# Recognition of a bacterial guanylate kinase by a helical minibinder

The target is a bacterial guanylate kinase: MKILQKQAPKIFLISGPSGVGKDSIVEEIRKIYTDFHFVITAVTRTKRNDEIDGKNHFFVTEDKFNEMIKNDELIEWSKVYKNYYGVPKNQIDKPISENRSVLIRVDVQGAEKIKSKIPSVITIFIKPENFDQIEKHLSSRGENSKEDINTRIGAAKREIELSKNFDYVITNQEGNIQLVIDKVKDIIVKNLEI

The starting minibinder has 85 residues: QELTPLEQAYKEKAELLKAIEEAQAKYGSEKIKELQAEFRKIWKQILDSYLTGDYDSDEDEAADAMADLLSDFREELRKILEELQ

Predicted complex (target, then binder):
Amino acid sequence: MKILQKQAPKIFLISGPSGVGKDSIVEEIRKIYTDFHFVITAVTRTKRNDEIDGKNHFFVTEDKFNEMIKNDELIEWSKVYKNYYGVPKNQIDKPISENRSVLIRVDVQGAEKIKSKIPSVITIFIKPENFDQIEKHLSSRGENSKEDINTRIGAAKREIELSKNFDYVITNQEGNIQLVIDKVKDIIVKNLEI
Amino acid sequence: QELTPLEQAYKEKAELLKAIEEAQAKYGSEKIKELQAEFRKIWKQILDSYLTGDYDSDEDEAADAMADLLSDFREELRKILEELQ
């Protein structure tokens, strides 16, 4: 009789351009892998009323964030306009020490930074079937100008070119998010087994 | 039906750009021209930085940054117009 063998914990990273439904995919993965730790980022922006500190993000002051940078407490970080965003190292180190696998959702630039520091990270890129899928989503969410849509599509094209450096690339066929979820599950199973 | 944060940001963008264009037509000020150029530059940076990743989560963060930008530039326009009067 084999006692259940403990699998070594792994770090998975999901990225992809705007419009591919990453949040929906990650949400479904969270329901399946309840023992995974899903990384919580530190942010300096004001918490919204529907957000919970320590659940959606760690909402910290700019002074605290700069302290975290100085003390090397962040695996990667960025600043956009007035706000800082970063991934705390303990969001990876602590779950791994507790034998829990980790899932990170981050942009391609953050993925490159994390992979350079943790080469064992398993990187997964969710690619749109075509750019019409991205444009449809962007158009459905607001009154985007033509210039803004072109900027966002141009950013998506750059991310897709960078996806060639990812360990796995999954095409999200419109209307079939379940196939993407199944492929992510297959990748997780493969990397947690022999 | 209430606007999402991103929809609200785009509505306010249109209102601010219209106010800037009307002020430029009235005064022809280099400060107003520079304000408009800087606003468009930062708006593009927010789009490029936030919307290269996960669109659902990033849209709320983009909208928050856009709201801050709109508030700051609305106030800056007000100051410039006081100087020109």

The site combines an aromatic and nonpolar patch, target V80, Y81 and Y85, with a loop around S18 and a charged helix carrying E147, D148 and R158. The binder meets it mainly through helices 2 and 3 and the loop between them.

All structures and binding effects described here are computed, not measured. Each design is made from and compared with the baseline, the best design so far.

## The connecting loop and its flanking helices

K13Y+G53D+D68L is predicted to bind worse than the start. Originally, binder K13 forms a salt bridge with target D148, D68 rests against target Y81, and G53 lies near target K22 and D107. The mutant cannot be placed reliably, so its contacts are unknown and no single mutation can be blamed.

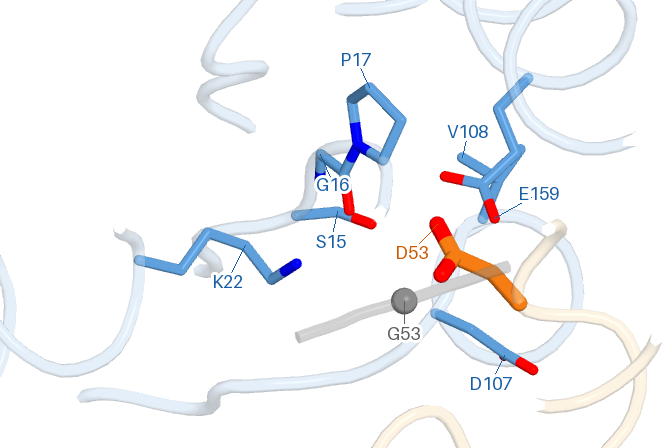
G53D laid onto the starting pose near target G16, K22 and D107, with the old side chain gray, the new one orange and target residues blue. Dashes in these pictures mark polar contacts in a single prediction; only those that persist from model to model count as bonds in the text.

L51I+S57N is expected to leave affinity about the same. The branched isoleucine trades target R152 for A155 and E159, perhaps an even exchange, while binder position 57 stays at the fringe near target R105. The start remains the baseline.

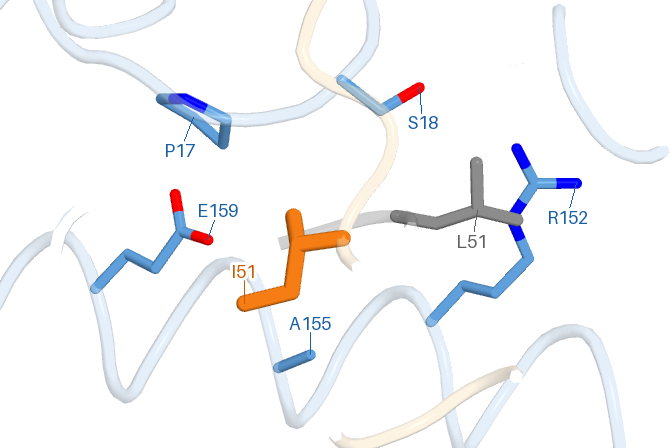
L51I among target S18, R152, A155 and E159.

E61F is computed to be roughly neutral and is not kept. Phenylalanine gives up a hydrogen bond to target H57 but lies against V43, R45, H57 and Y85, and the pose shifts. Added packing may offset the lost polar contact.

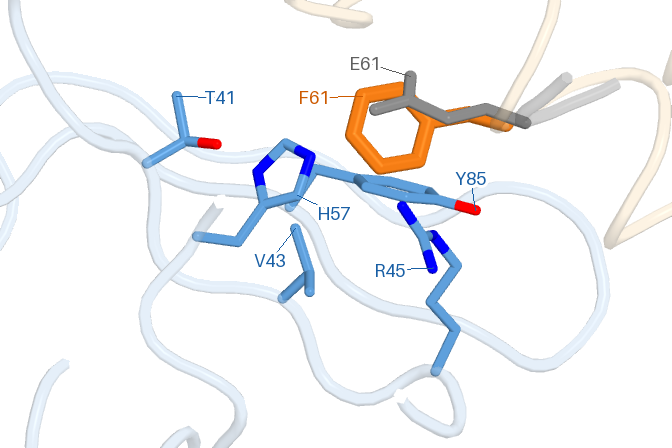
E61F beside target V43, R45, H57 and Y85.

D48E+D56V is predicted to improve binding and becomes the baseline. The longer glutamate retains the salt bridge to target R158 and also reaches T151. Valine replaces an aspartate that grazed target D23, another acid, and settles against V80 and Y85. Binder Q45 also gains contact with target V80, while binder D68 leaves target Y81. Both mutations make chemical sense, but their contributions cannot be separated.

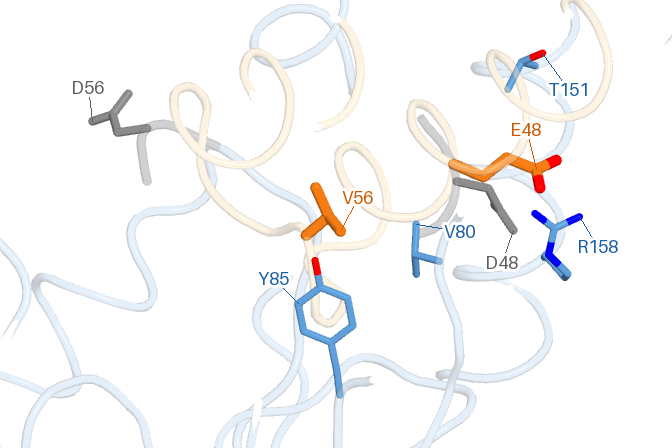
D48E+D56V with target V80, Y85, T151 and R158, the old binder laid onto the new pose.

S49N+E61D is expected to reduce affinity and is dropped. Asparagine touches target V80 as serine did, and the shorter acid keeps the salt bridge to target R45 while adding one to R48. These local contacts do not explain the result. Elsewhere, despite some gains, binder L51 loses its backbone hydrogen bond with target S18, a possible cost.

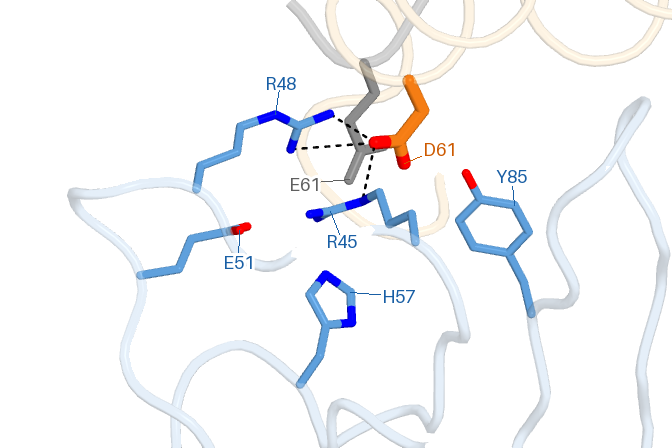
E61D near target R45, R48 and E51.

## Helix 2 and the residues that follow it

I46F+Y50I is predicted to impair binding, so the baseline stands. Phenylalanine keeps contact with target Y81 and adds V80. At binder position 50, however, the tyrosine that lay against target S18 gives way to an isoleucine that only brushes V80. Losing that ring may outweigh the gain, though neither mutation is tested alone.

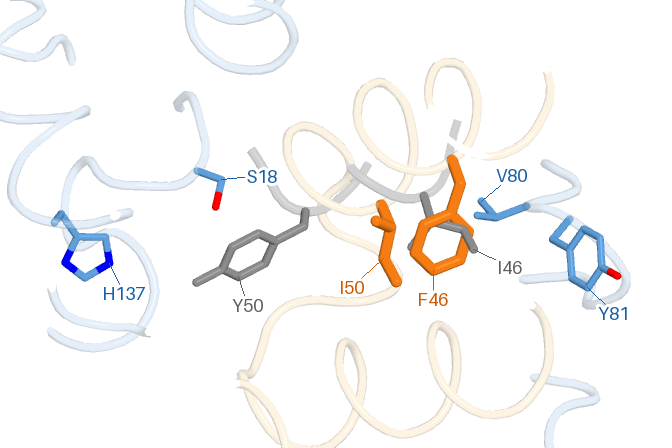
I46F+Y50I with target S18, V80 and Y81.

R40K makes little difference to predicted binding and is not carried forward. Lysine preserves the positive charge and the salt bridge to target E147, as befits a conservative exchange.

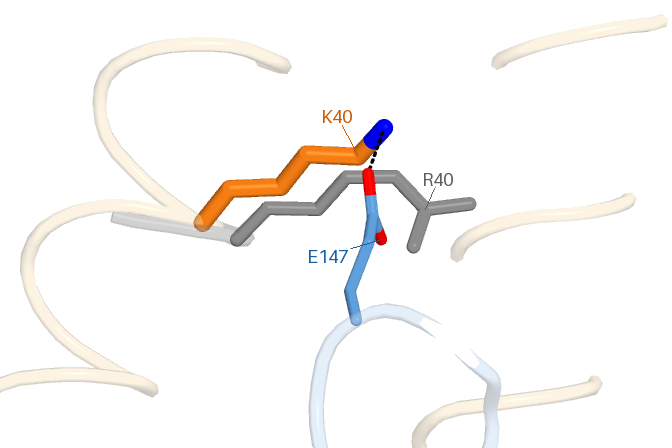
R40K facing target E147.

Y10F+G53N+Y55F is computed to be unfavorable and is set aside. Binder position 10 is peripheral with either ring. Asparagine brings a side chain against target D107, where glycine had none. F55 stays in the pocket formed by target E76, Y85 and G86 but lacks the hydroxyl that bonded to E76, and the backbone bond from binder L51 to target S18 also disappears. Either loop mutation could plausibly be responsible.

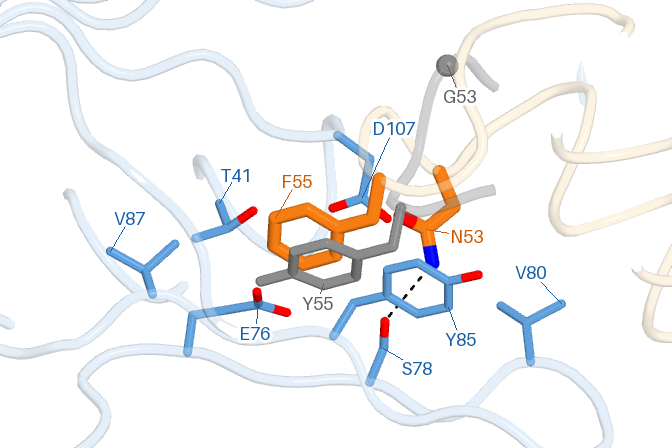
G53N+Y55F among target E76, Y85, V87 and D107.

E48S+S57Y is predicted to bind worse, leaving the baseline unchanged. The short, neutral serine loses both target T151 and the salt bridge to R158. Binder position 57 exchanges a backbone hydrogen bond to target S18 for contact with V80 and Y85, while binder Y55 loses target Y85. The new ring may compete for a surface that the loop already covers.

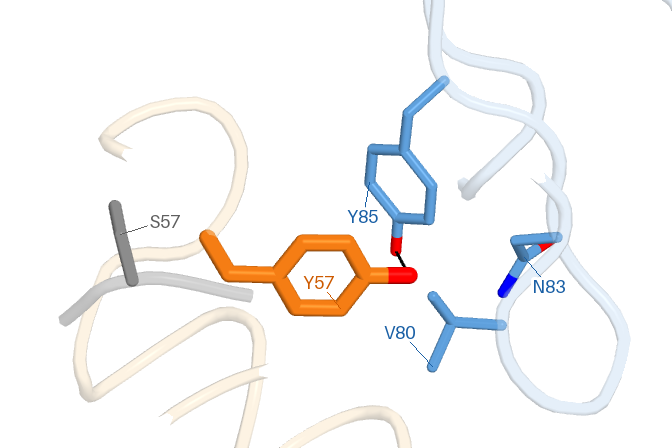
S57Y beside target V80, N83 and Y85.

I42Y is expected to enhance affinity and joins the baseline. Both side chains touch target Y81, but tyrosine offers a broader, aromatic face. Binder F73 now meets that ring too, although binder Q45 loses target V80. The gain belongs to this one mutation and probably reflects a fuller enclosure of Y81.

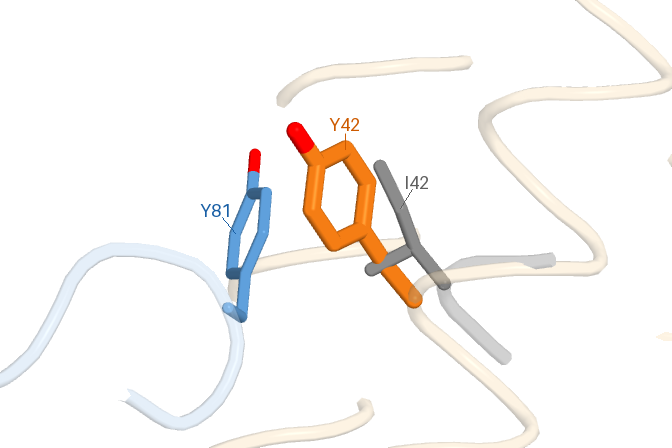
I42Y against target Y81.

G53K is predicted to impair binding and is rejected. Glycine only skims the target here, whereas lysine contacts P17, S18 and K22 and forms a salt bridge with D23. Meanwhile binder Y50 loses target S18, and binder V56 loses target Y85. A side chain at this position appears to displace its neighbors, so a new salt bridge need not mean a better fit.

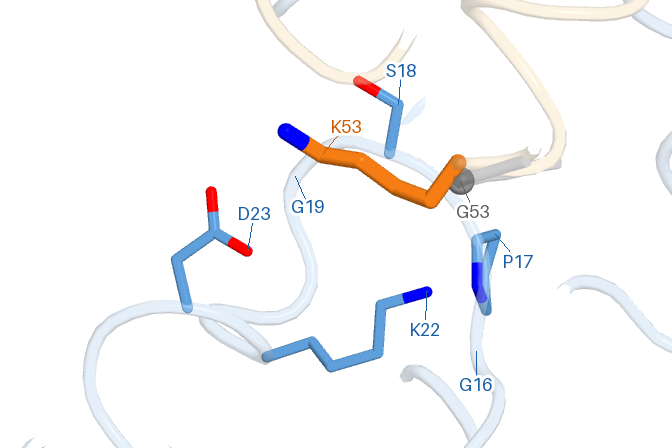
G53K near target P17, S18, K22 and D23.

## Charged contacts around the site

With E59Q, predicted affinity is essentially unchanged, and the baseline stays. The salt bridge to target R141 vanishes and glutamine makes only a glancing contact with H137, which suggests that this ion pair contributes little.

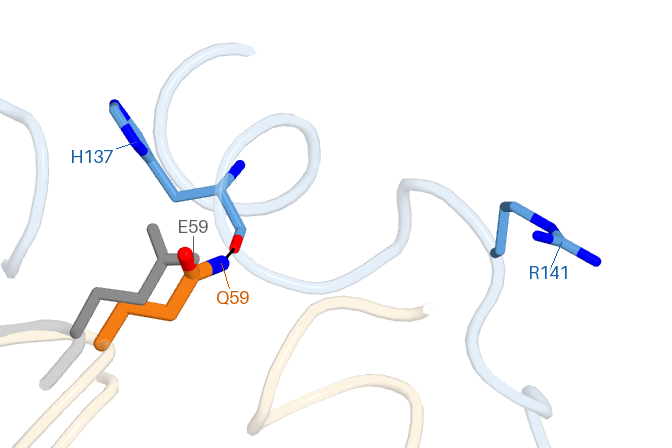
E59Q with target H137 and R141.

R40S+L51W+T52Y is expected to reduce affinity and is not retained. Serine gives up the salt bridge to target E147. Tryptophan keeps the backbone bond with target S18 but exchanges L138 and A155 for D148, and tyrosine loses threonine's hydrogen bond to target D107. Binder W43 also loses its bond to target D148. Two large rings may crowd this end of helix 2, though the three effects are not separated.

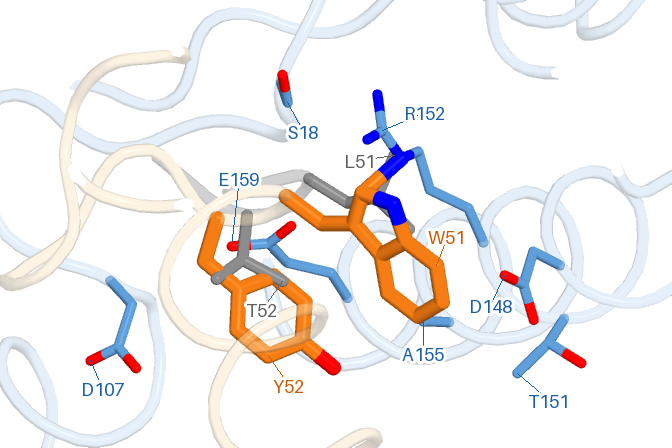
L51W+T52Y among target S18, D107, D148, R152 and E159.

E48K+D72L is predicted to bind far worse and is discarded. Lysine loosens the contact with target T151 and puts a positive charge near R158, the glutamate's partner in several models. Leucine can form neither the hydrogen bond to target Y81 nor the salt bridge to K82 that aspartate made. Removing two well-matched acids at once may explain the size of the loss.

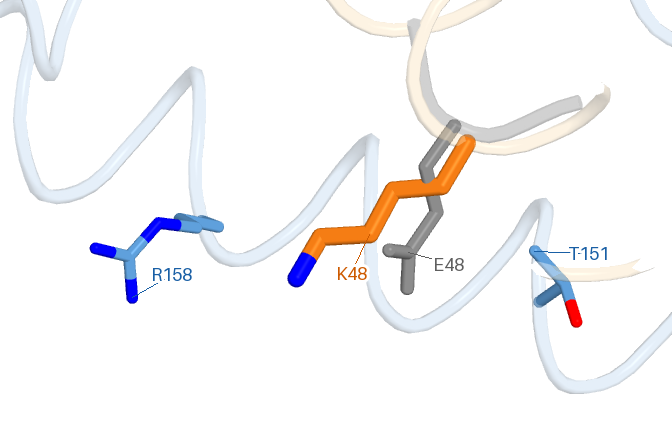
E48K near target T151 and R158.

D54G+D58E+D68M is computed to be favorable and becomes the baseline. Glycine removes an acid pressed against target D107, presumably relieving repulsion. Methionine lays a flexible, nonpolar chain on target Y81, which aspartate hardly reached. D58E looks less helpful, since it loses a salt bridge to target R48 and approaches the like charge of D23. Only the combination can be credited.

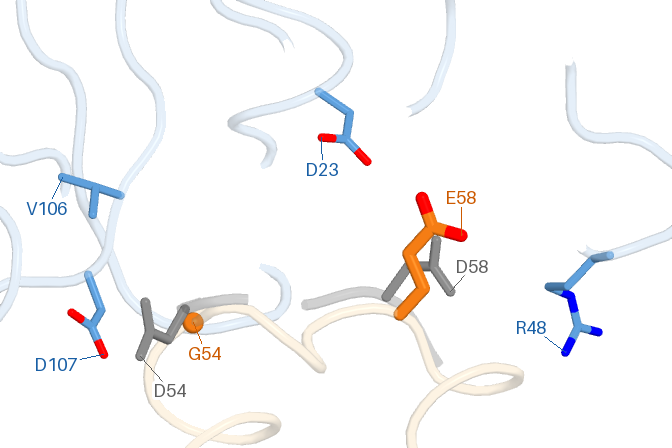
D54G+D58E with target D23, R48, V106 and D107.

R40H is predicted to bind about as well as the baseline, and arginine stays. Histidine still touches target E147 but forms no salt bridge, so that bridge seems dispensable.

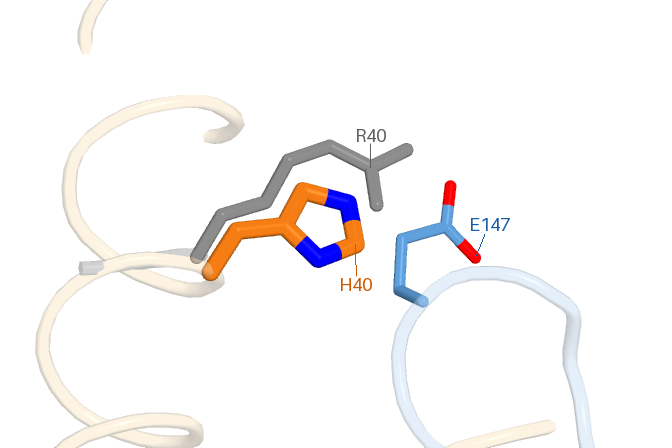
R40H beside target E147.

## The interface as a whole

The best design carries I42Y+D48E+D54G+D56V+D58E+D68M. It has a confidently modelled interface and is predicted to bind far better than the start.

Its sequence is: QELTPLEQAYKEKAELLKAIEEAQAKYGSEKIKELQAEFRKYWKQILESYLTGGYVSEEDEAADAMAMLLSDFREELRKILEELQ

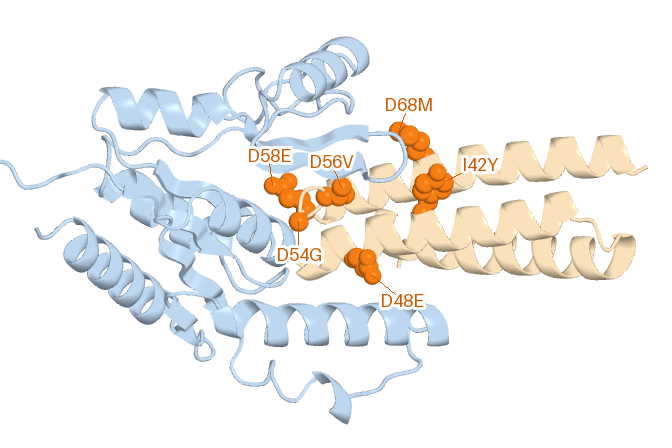
The final complex, with the target pale blue, the binder pale orange and side chains that differ from the start as orange spheres.

The predictions favor a binder that surrounds target Y81 with aromatic and nonpolar side chains. Binder Y42 has the clearest support, and I46, M68, L69 and F73 complete the cluster. They also favor acids at binder positions 48 and 72, facing target R158 and K82, although the evidence comes from combined mutations. In the modelled complex, binder K13, W43 and L47 gather around target D148, and the backbone of binder L51 bonds to target S18.

In the binder's loop, the favored pattern is glycine at 53, no acid at 54, a tyrosine at 55 that bonds to target E76, and a small nonpolar residue at 56 against target V80 and Y85. Binder positions 40, 59 and 61 tolerate the single mutations tried. The predictions argue against a side chain at 53, most directly lysine, and more tentatively against large rings at 51, 52 and 57 or loss of the ring at 50. Extra contacts offer little predicted benefit when they unseat those of neighboring residues.